The target is a regulatory LuxR family protein from Bacillaceae.

Target sequence: MTVTATKFNKHQIYGILKNYHWMVKEIQRIDHYLSETDFRGAAQYGIEATLPKAQGVVGKALENEVIRRVNKSKRLQKYIEEVNFINERIPSITDEKEKVVLDCLLDGMSLTGISKHMGISRMQITTIRDDVVDKLARD

Starting minibinder sequence: NQYKIPVEIVKVLAVHNPKRARRIYNAARRNLERARRRLRELEERGDEADEEEKERLRELIEAYEEIIKHYEEVEERRRRRRRQ

All structures and outcomes described here are computed predictions, and none has been tested experimentally.

The V10A/H16N candidate, set against the starting design, is predicted to be a stronger binder. Binder H16, in helix 1, lies against target Y20 and V24 and hydrogen-bonds to Y20. The smaller asparagine keeps that bond and the V24 contact while adding a hydrogen bond to target N87. In the same helix, A10 gives up the valine's contact with target F39, and the binder shifts. The new bond may explain the gain, although the two substitutions are not tested separately. This candidate becomes the parent, the design on which further substitutions are made.

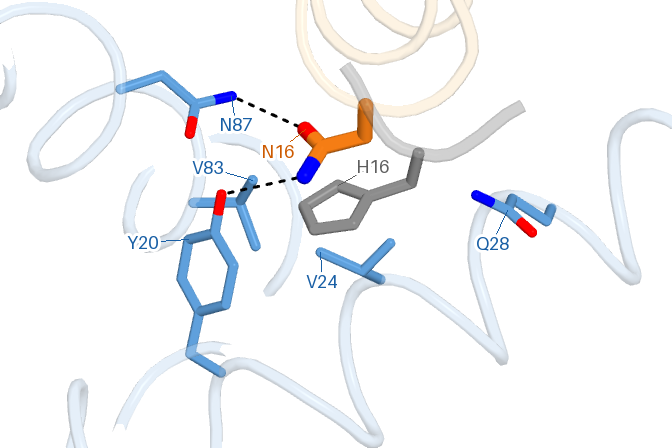
Binder H16N, with the old side chain in gray, the new one in orange, and target Y20, V24, Q28, V83 and N87 in blue. These views use one predicted model apiece and draw its polar contacts as dashes; some don't hold up in repeat predictions, and the text doesn't count them.

According to the structural model, Q2P/N31D leaves binding essentially unaffected. Binder position 2, in the N-terminal loop, hydrogen-bonds to target N71 through the backbone, and proline preserves this bond. In helix 2, binder N31 only grazes target E48, whereas D31 rests against target L51. The added contact brings no evident benefit, and the parent is kept.

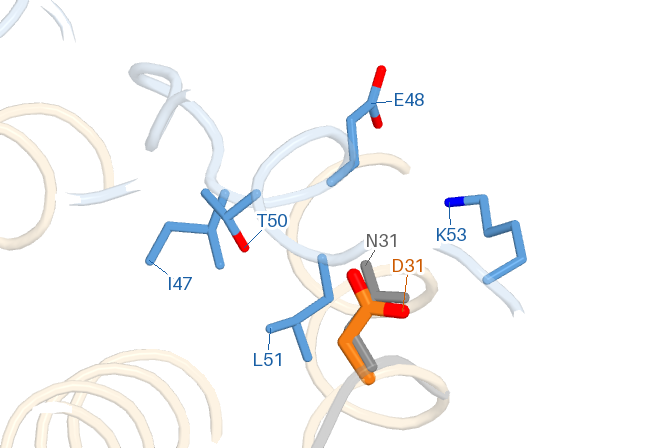
Binder N31D with target I47, E48, T50, L51 and K53.

If the binder is given N17S/Y64W, it is expected to bind much as the parent does. In the loop after helix 1, S17 turns a marginal contact with target Q28 into a hydrogen bond. In helix 3, W64 settles against target Y45, replacing the tyrosine's faint contacts around target I47 and L51. The binder also moves, and its E8 leaves target I80, so gains and losses may cancel. Neither substitution is retained.

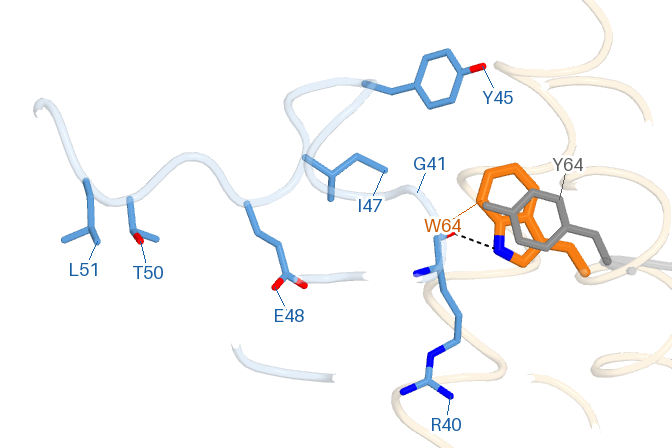
Binder Y64W with target R40, Y45, I47, E48 and L51.

As for P6V/R77W, the binder ends up with better predicted binding. R77, in helix 3, hardly reaches target M1, but the tryptophan lies against target I90 and P91, a nonpolar patch suited to a broad ring. In helix 1, V6 contacts target Y45 where the proline contacts target I47. The binder repositions, bringing its I5 onto target I80 and its R81 into a salt bridge with target D103. Either substitution could be responsible, and both pass into the new parent.

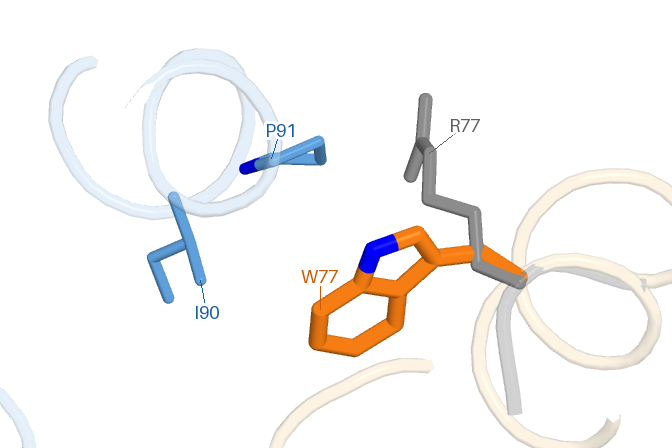
Binder R77W with target I90 and P91, the old binder superimposed on the new pose.

For V12S/R34I, the computed verdict is detrimental. Binder V12, in helix 1, sits against target I27 and V83. Serine keeps the I27 contact and a backbone hydrogen bond to target N84 but loses V83. In helix 2, binder position 34 trades target I47 for L51. A small polar side chain probably suits the hydrophobic site at position 12 poorly, though R34I may contribute. The parent stands.

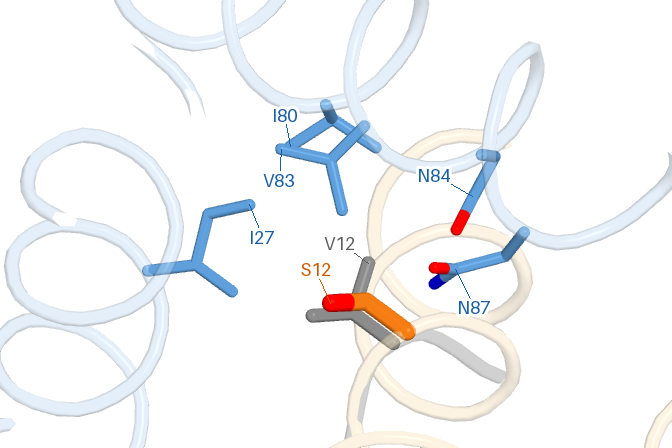
Binder V12S with target I27, I80, V83, N84 and N87.

The R20S/E33R candidate is modelled as roughly equivalent to the parent. Binder R20, in helix 2, forms a salt bridge with target D31 and a hydrogen bond to target S35, while serine offers just a hydrogen bond to D31. Binder position 33 makes no lasting contact in either form. The salt bridge thus appears dispensable here, but the candidate is not adopted.

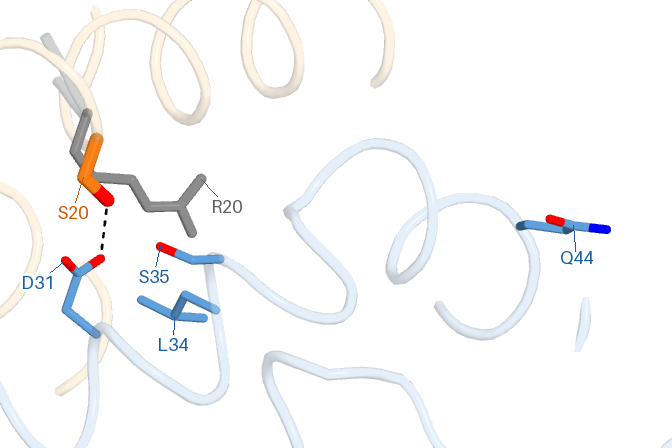
Binder R20S with target D31, L34, S35 and Q44.

According to the model, Y3G/A35K decreases binding. Binder Y3, in helix 1, only brushes target E63, and G3 only brushes target I47. In helix 2, K35 loses the alanine's slight touch on that same isoleucine. Such marginal contacts do not explain the result. Glycine may destabilize the start of helix 1, but that is an inference from general chemistry. Both substitutions are dropped.

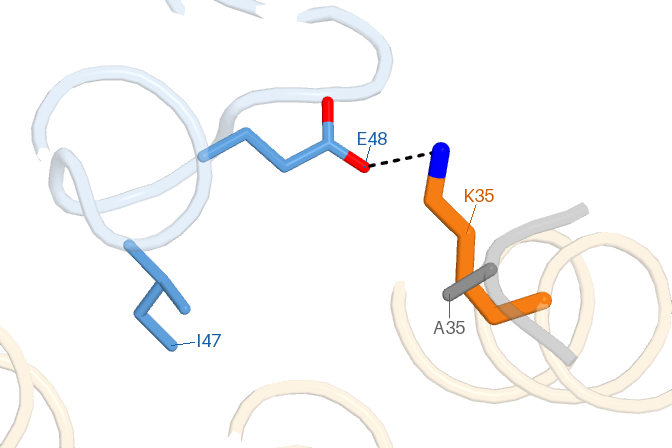
Binder A35K with target I47 and E48.

Given Q2P/A49E, the binder is predicted to bind about the same. Its loop residue 2 skims target I67 as either glutamine or proline, and its residue 49, in helix 3, has no stable partner on the target. Binder R20 loses its packing against target D31 at no apparent cost. The parent is unchanged.

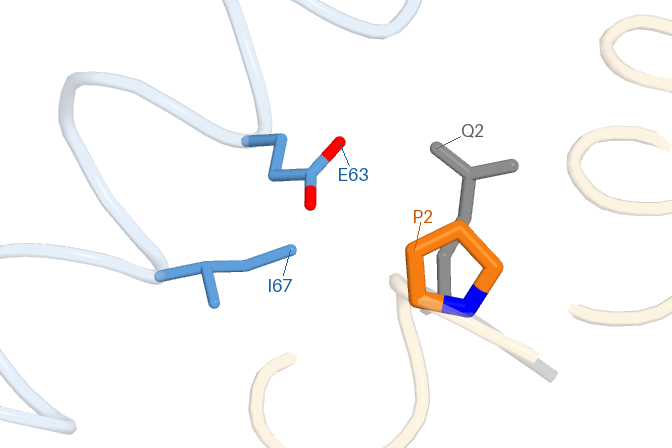
Binder Q2P with target E63 and I67.

With I9M/K69R, the design ends up binding better in the model. Binder I9, in helix 1, contacts target I80 alone, whereas the longer, flexible methionine also reaches target I27, I30 and D31. As the pose adjusts, binder Q2 regains its backbone bond to target N71, binder Y3 meets target I67, and binder I5 moves from target I80 to Q77. Position 69, in helix 3, has no steady contact before or after, so fuller packing by M9 is the likelier cause. This candidate becomes the parent.

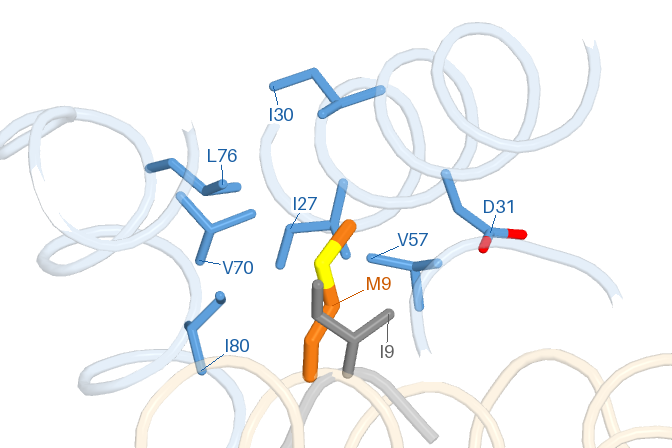
Binder I9M with target I27, I30, D31, V70, L76 and I80.

The predicted effect of E8Q/R23K is inconsequential. Binder E8, in helix 1, makes side-chain and backbone hydrogen bonds with target N84 but lies near the like charge of target E88. Glutamine keeps the bonds and removes the charge, which suggests that the repulsion costs little. Binder position 23, in helix 2, stays out of contact. The parent is retained.

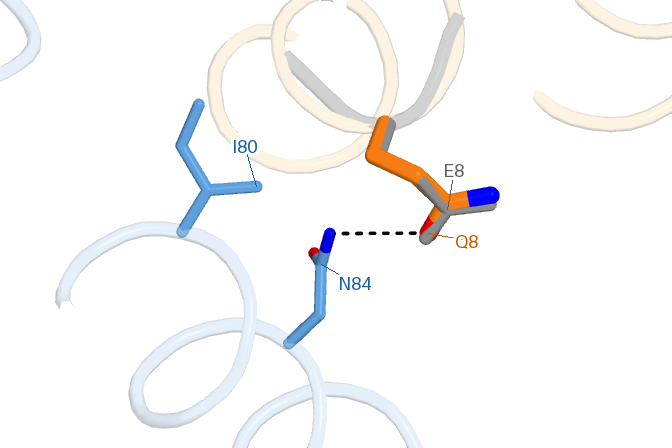
Binder E8Q with target I80 and N84.

The M9I/N16F candidate, set against the parent, is predicted to be a far weaker binder. Binder I9 touches target V70 in place of the methionine's broad patch. Binder F16 lies against target V24 and V83, but its ring cannot make the asparagine's hydrogen bonds to target Y20 and N87. The binder shifts, and a new salt bridge from its K11 to target E88 fails to compensate. Both substitutions plausibly do harm, and both are discarded.

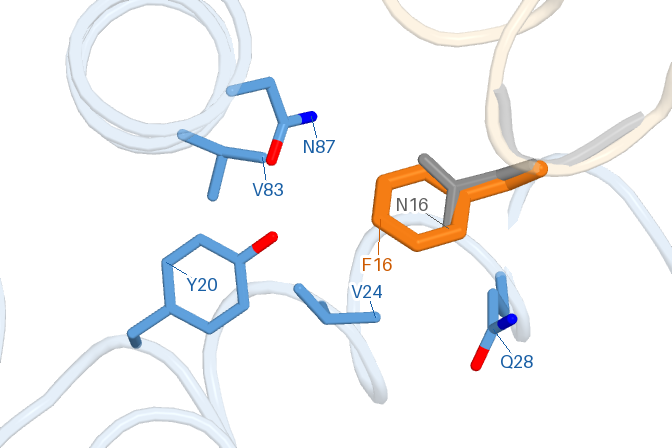
Binder N16F with target Y20, V24, Q28, V83 and N87, the old binder superimposed on the new pose.

In the structural model, V12Y/L13H greatly decreases binding. Binder V12 fits among target I27, I80 and V83, and tyrosine, despite its size, loses I80. Next door, binder H13 exchanges the leucine's contact with target D31 for packing and a hydrogen bond with target Y45. Binder Q2, Y3 and I5 all lose contacts too, suggesting that the bulkier pair unseats helix 1. The parent remains.

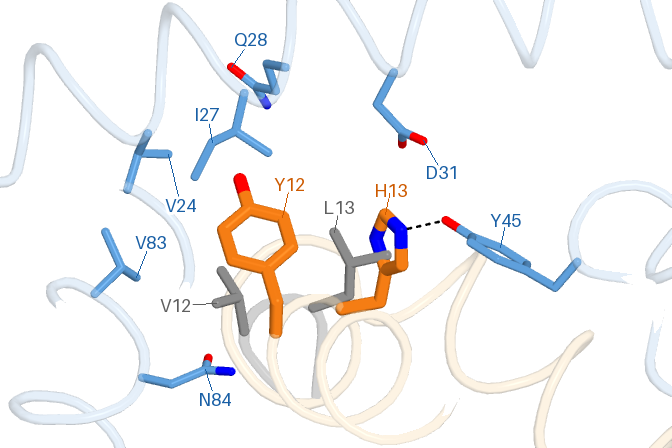
Binder V12Y/L13H with target I27, D31, Y45, V83 and N84.

If the binder is given E8N/I67W, it is expected to bind worse. The shorter N8 keeps the backbone hydrogen bond to target N84 but loses the side-chain one, and the charge near target E88 disappears. Binder position 67, in helix 3, makes no persistent target contact as either residue. The cost could come from the lost bond or from fitting a tryptophan into the binder's own fold. The candidate is set aside.

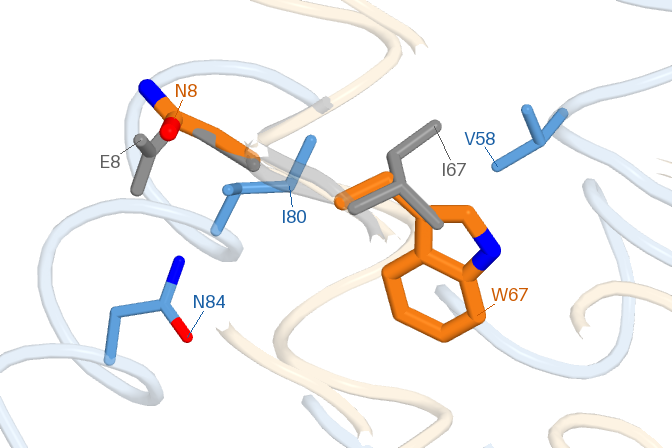
Binder E8N/I67W with target V58, I80 and N84.

As for I5Q/V6I, predicted binding ends up about where it was. Both positions lie early in helix 1. Binder Q5 retains the isoleucine's contact with target Q77 but loses target V70. Binder V6, which in this parent rests on target I67 and V70, becomes an isoleucine that merely grazes target V66 and V70. This end of the interface seems to tolerate looser packing. Neither substitution is carried forward.

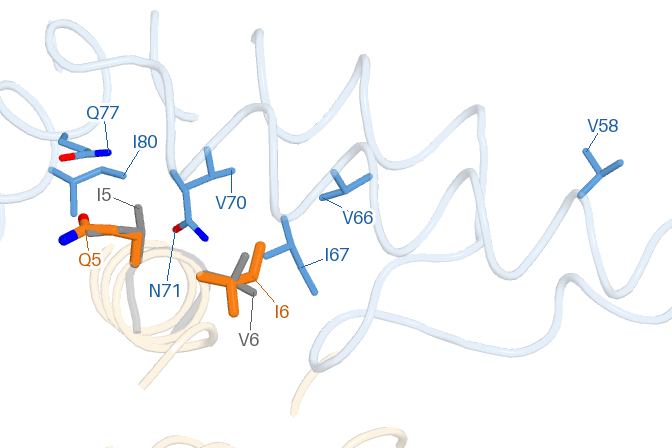
Binder I5Q/V6I with target V66, I67, V70, N71 and Q77.

For E8N/A27D, the computed verdict is neutral. Binder N8 again keeps only the backbone bond to target N84, and binder position 27, in helix 2, has no steady contact either way. Since the side-chain bond can be lost here without evident penalty, I67W becomes the more probable cause of the decline with E8N/I67W. The parent is kept.

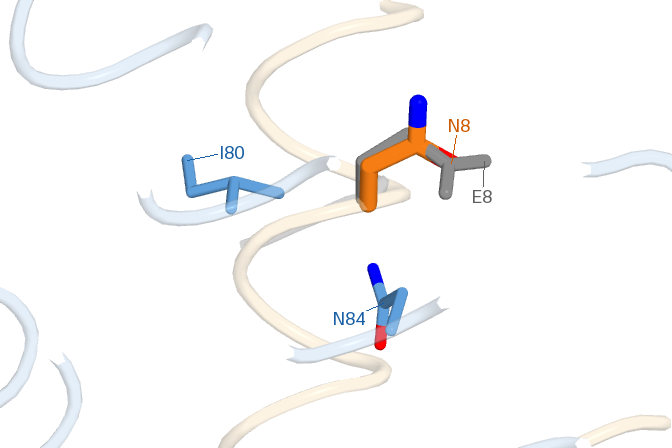
Binder E8N with target I80 and N84.

The N16M/W77M candidate is modelled as a much weaker binder than the parent. Binder M16 preserves the contact with target V24 and the backbone bond to target Q28, but it forfeits the hydrogen bonds to target Y20 and N87. Binder M77 holds target P91 and releases I90. As with phenylalanine, a nonpolar residue at position 16 accompanies a large loss, although this pair alone cannot apportion it. Neither substitution is kept.

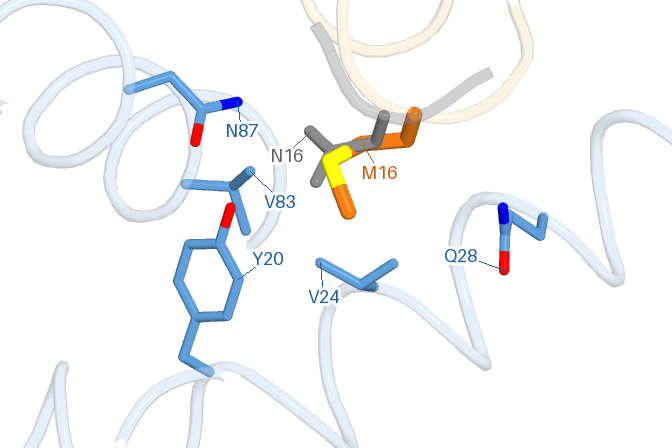
Binder N16M with target Y20, V24, Q28, V83 and N87.

According to the model, K54I/W77R leaves binding largely unaffected. Binder R77, like M77, contacts target P91 without I90, and binder position 54, also in helix 3, stays off the target. The tryptophan therefore seems unnecessary in this parent, which points to N16M as the main liability in the previous candidate. The parent stays, W77 included.

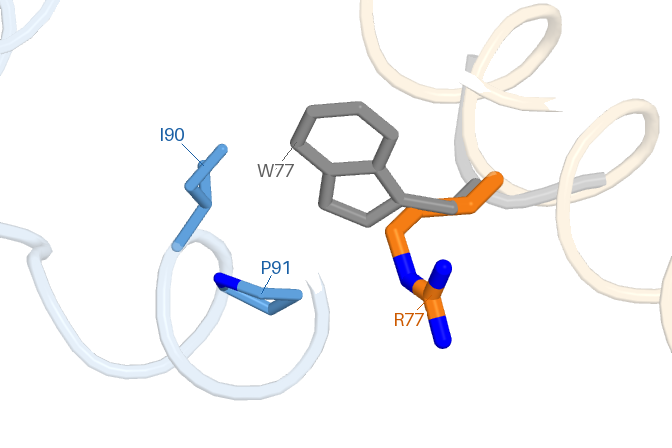
Binder W77R with target I90 and P91.

Given V6L/E8F, the binder is expected to bind far worse. Its F8 abandons target N84 altogether and lies against target M1, T2 and V3, while its L6 leaves target I67 and V70 for a glancing contact with target F39. Binder Q2 and I5 lose target N71 and Q77, respectively. Helix 1 appears to be displaced, by either substitution or both, and the candidate is rejected.

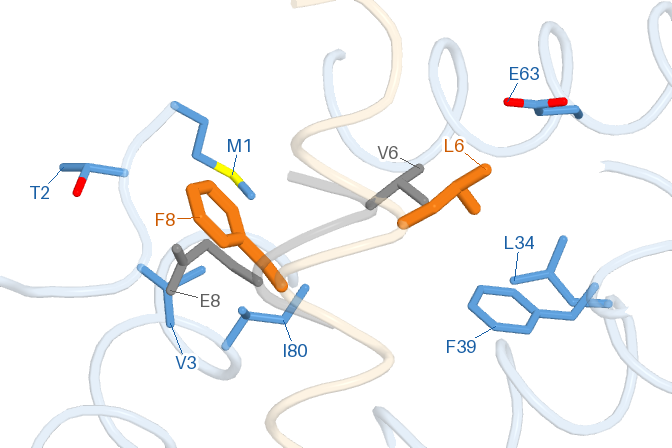
Binder V6L/E8F with target M1, T2, V3, F39 and I80.

The best design overall carries P6V/I9M/V10A/H16N/K69R/R77W. It is predicted to bind far better than the starting design, and its interface is modelled with confidence.

Final sequence: NQYKIVVEMAKVLAVNNPKRARRIYNAARRNLERARRRLRELEERGDEADEEEKERLRELIEAYEEIIRHYEEVEEWRRRRRRQ

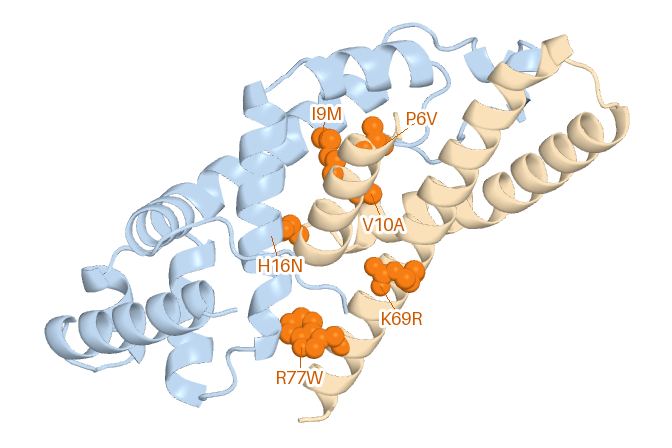
The whole final complex, with the target in pale blue, the binder in pale orange, and side chains that differ from the start as orange spheres.

For this target, the predictions favor an interface carried by binder helix 1, though each preference is inferred from paired substitutions. At position 9 they favor a long, flexible hydrophobic side chain, such as methionine, spanning target I27, I30 and I80. Position 12 suits a compact nonpolar residue, such as valine, among target I27, I80 and V83. Position 16 does best with asparagine, which hydrogen-bonds to both target Y20 and N87. Position 8 accepts glutamate, glutamine or asparagine, all of which keep the backbone bond to target N84.

The surrounding binder positions appear more forgiving: position 5 accepts isoleucine or glutamine, position 6 valine or isoleucine, position 20 arginine or serine, and position 77 tryptophan or arginine. The predictions disfavor nonpolar residues at binder position 16 and either serine or tyrosine at position 12. They also argue against V6L/E8F and, less certainly, against glycine at binder position 3 and tryptophan at binder position 67.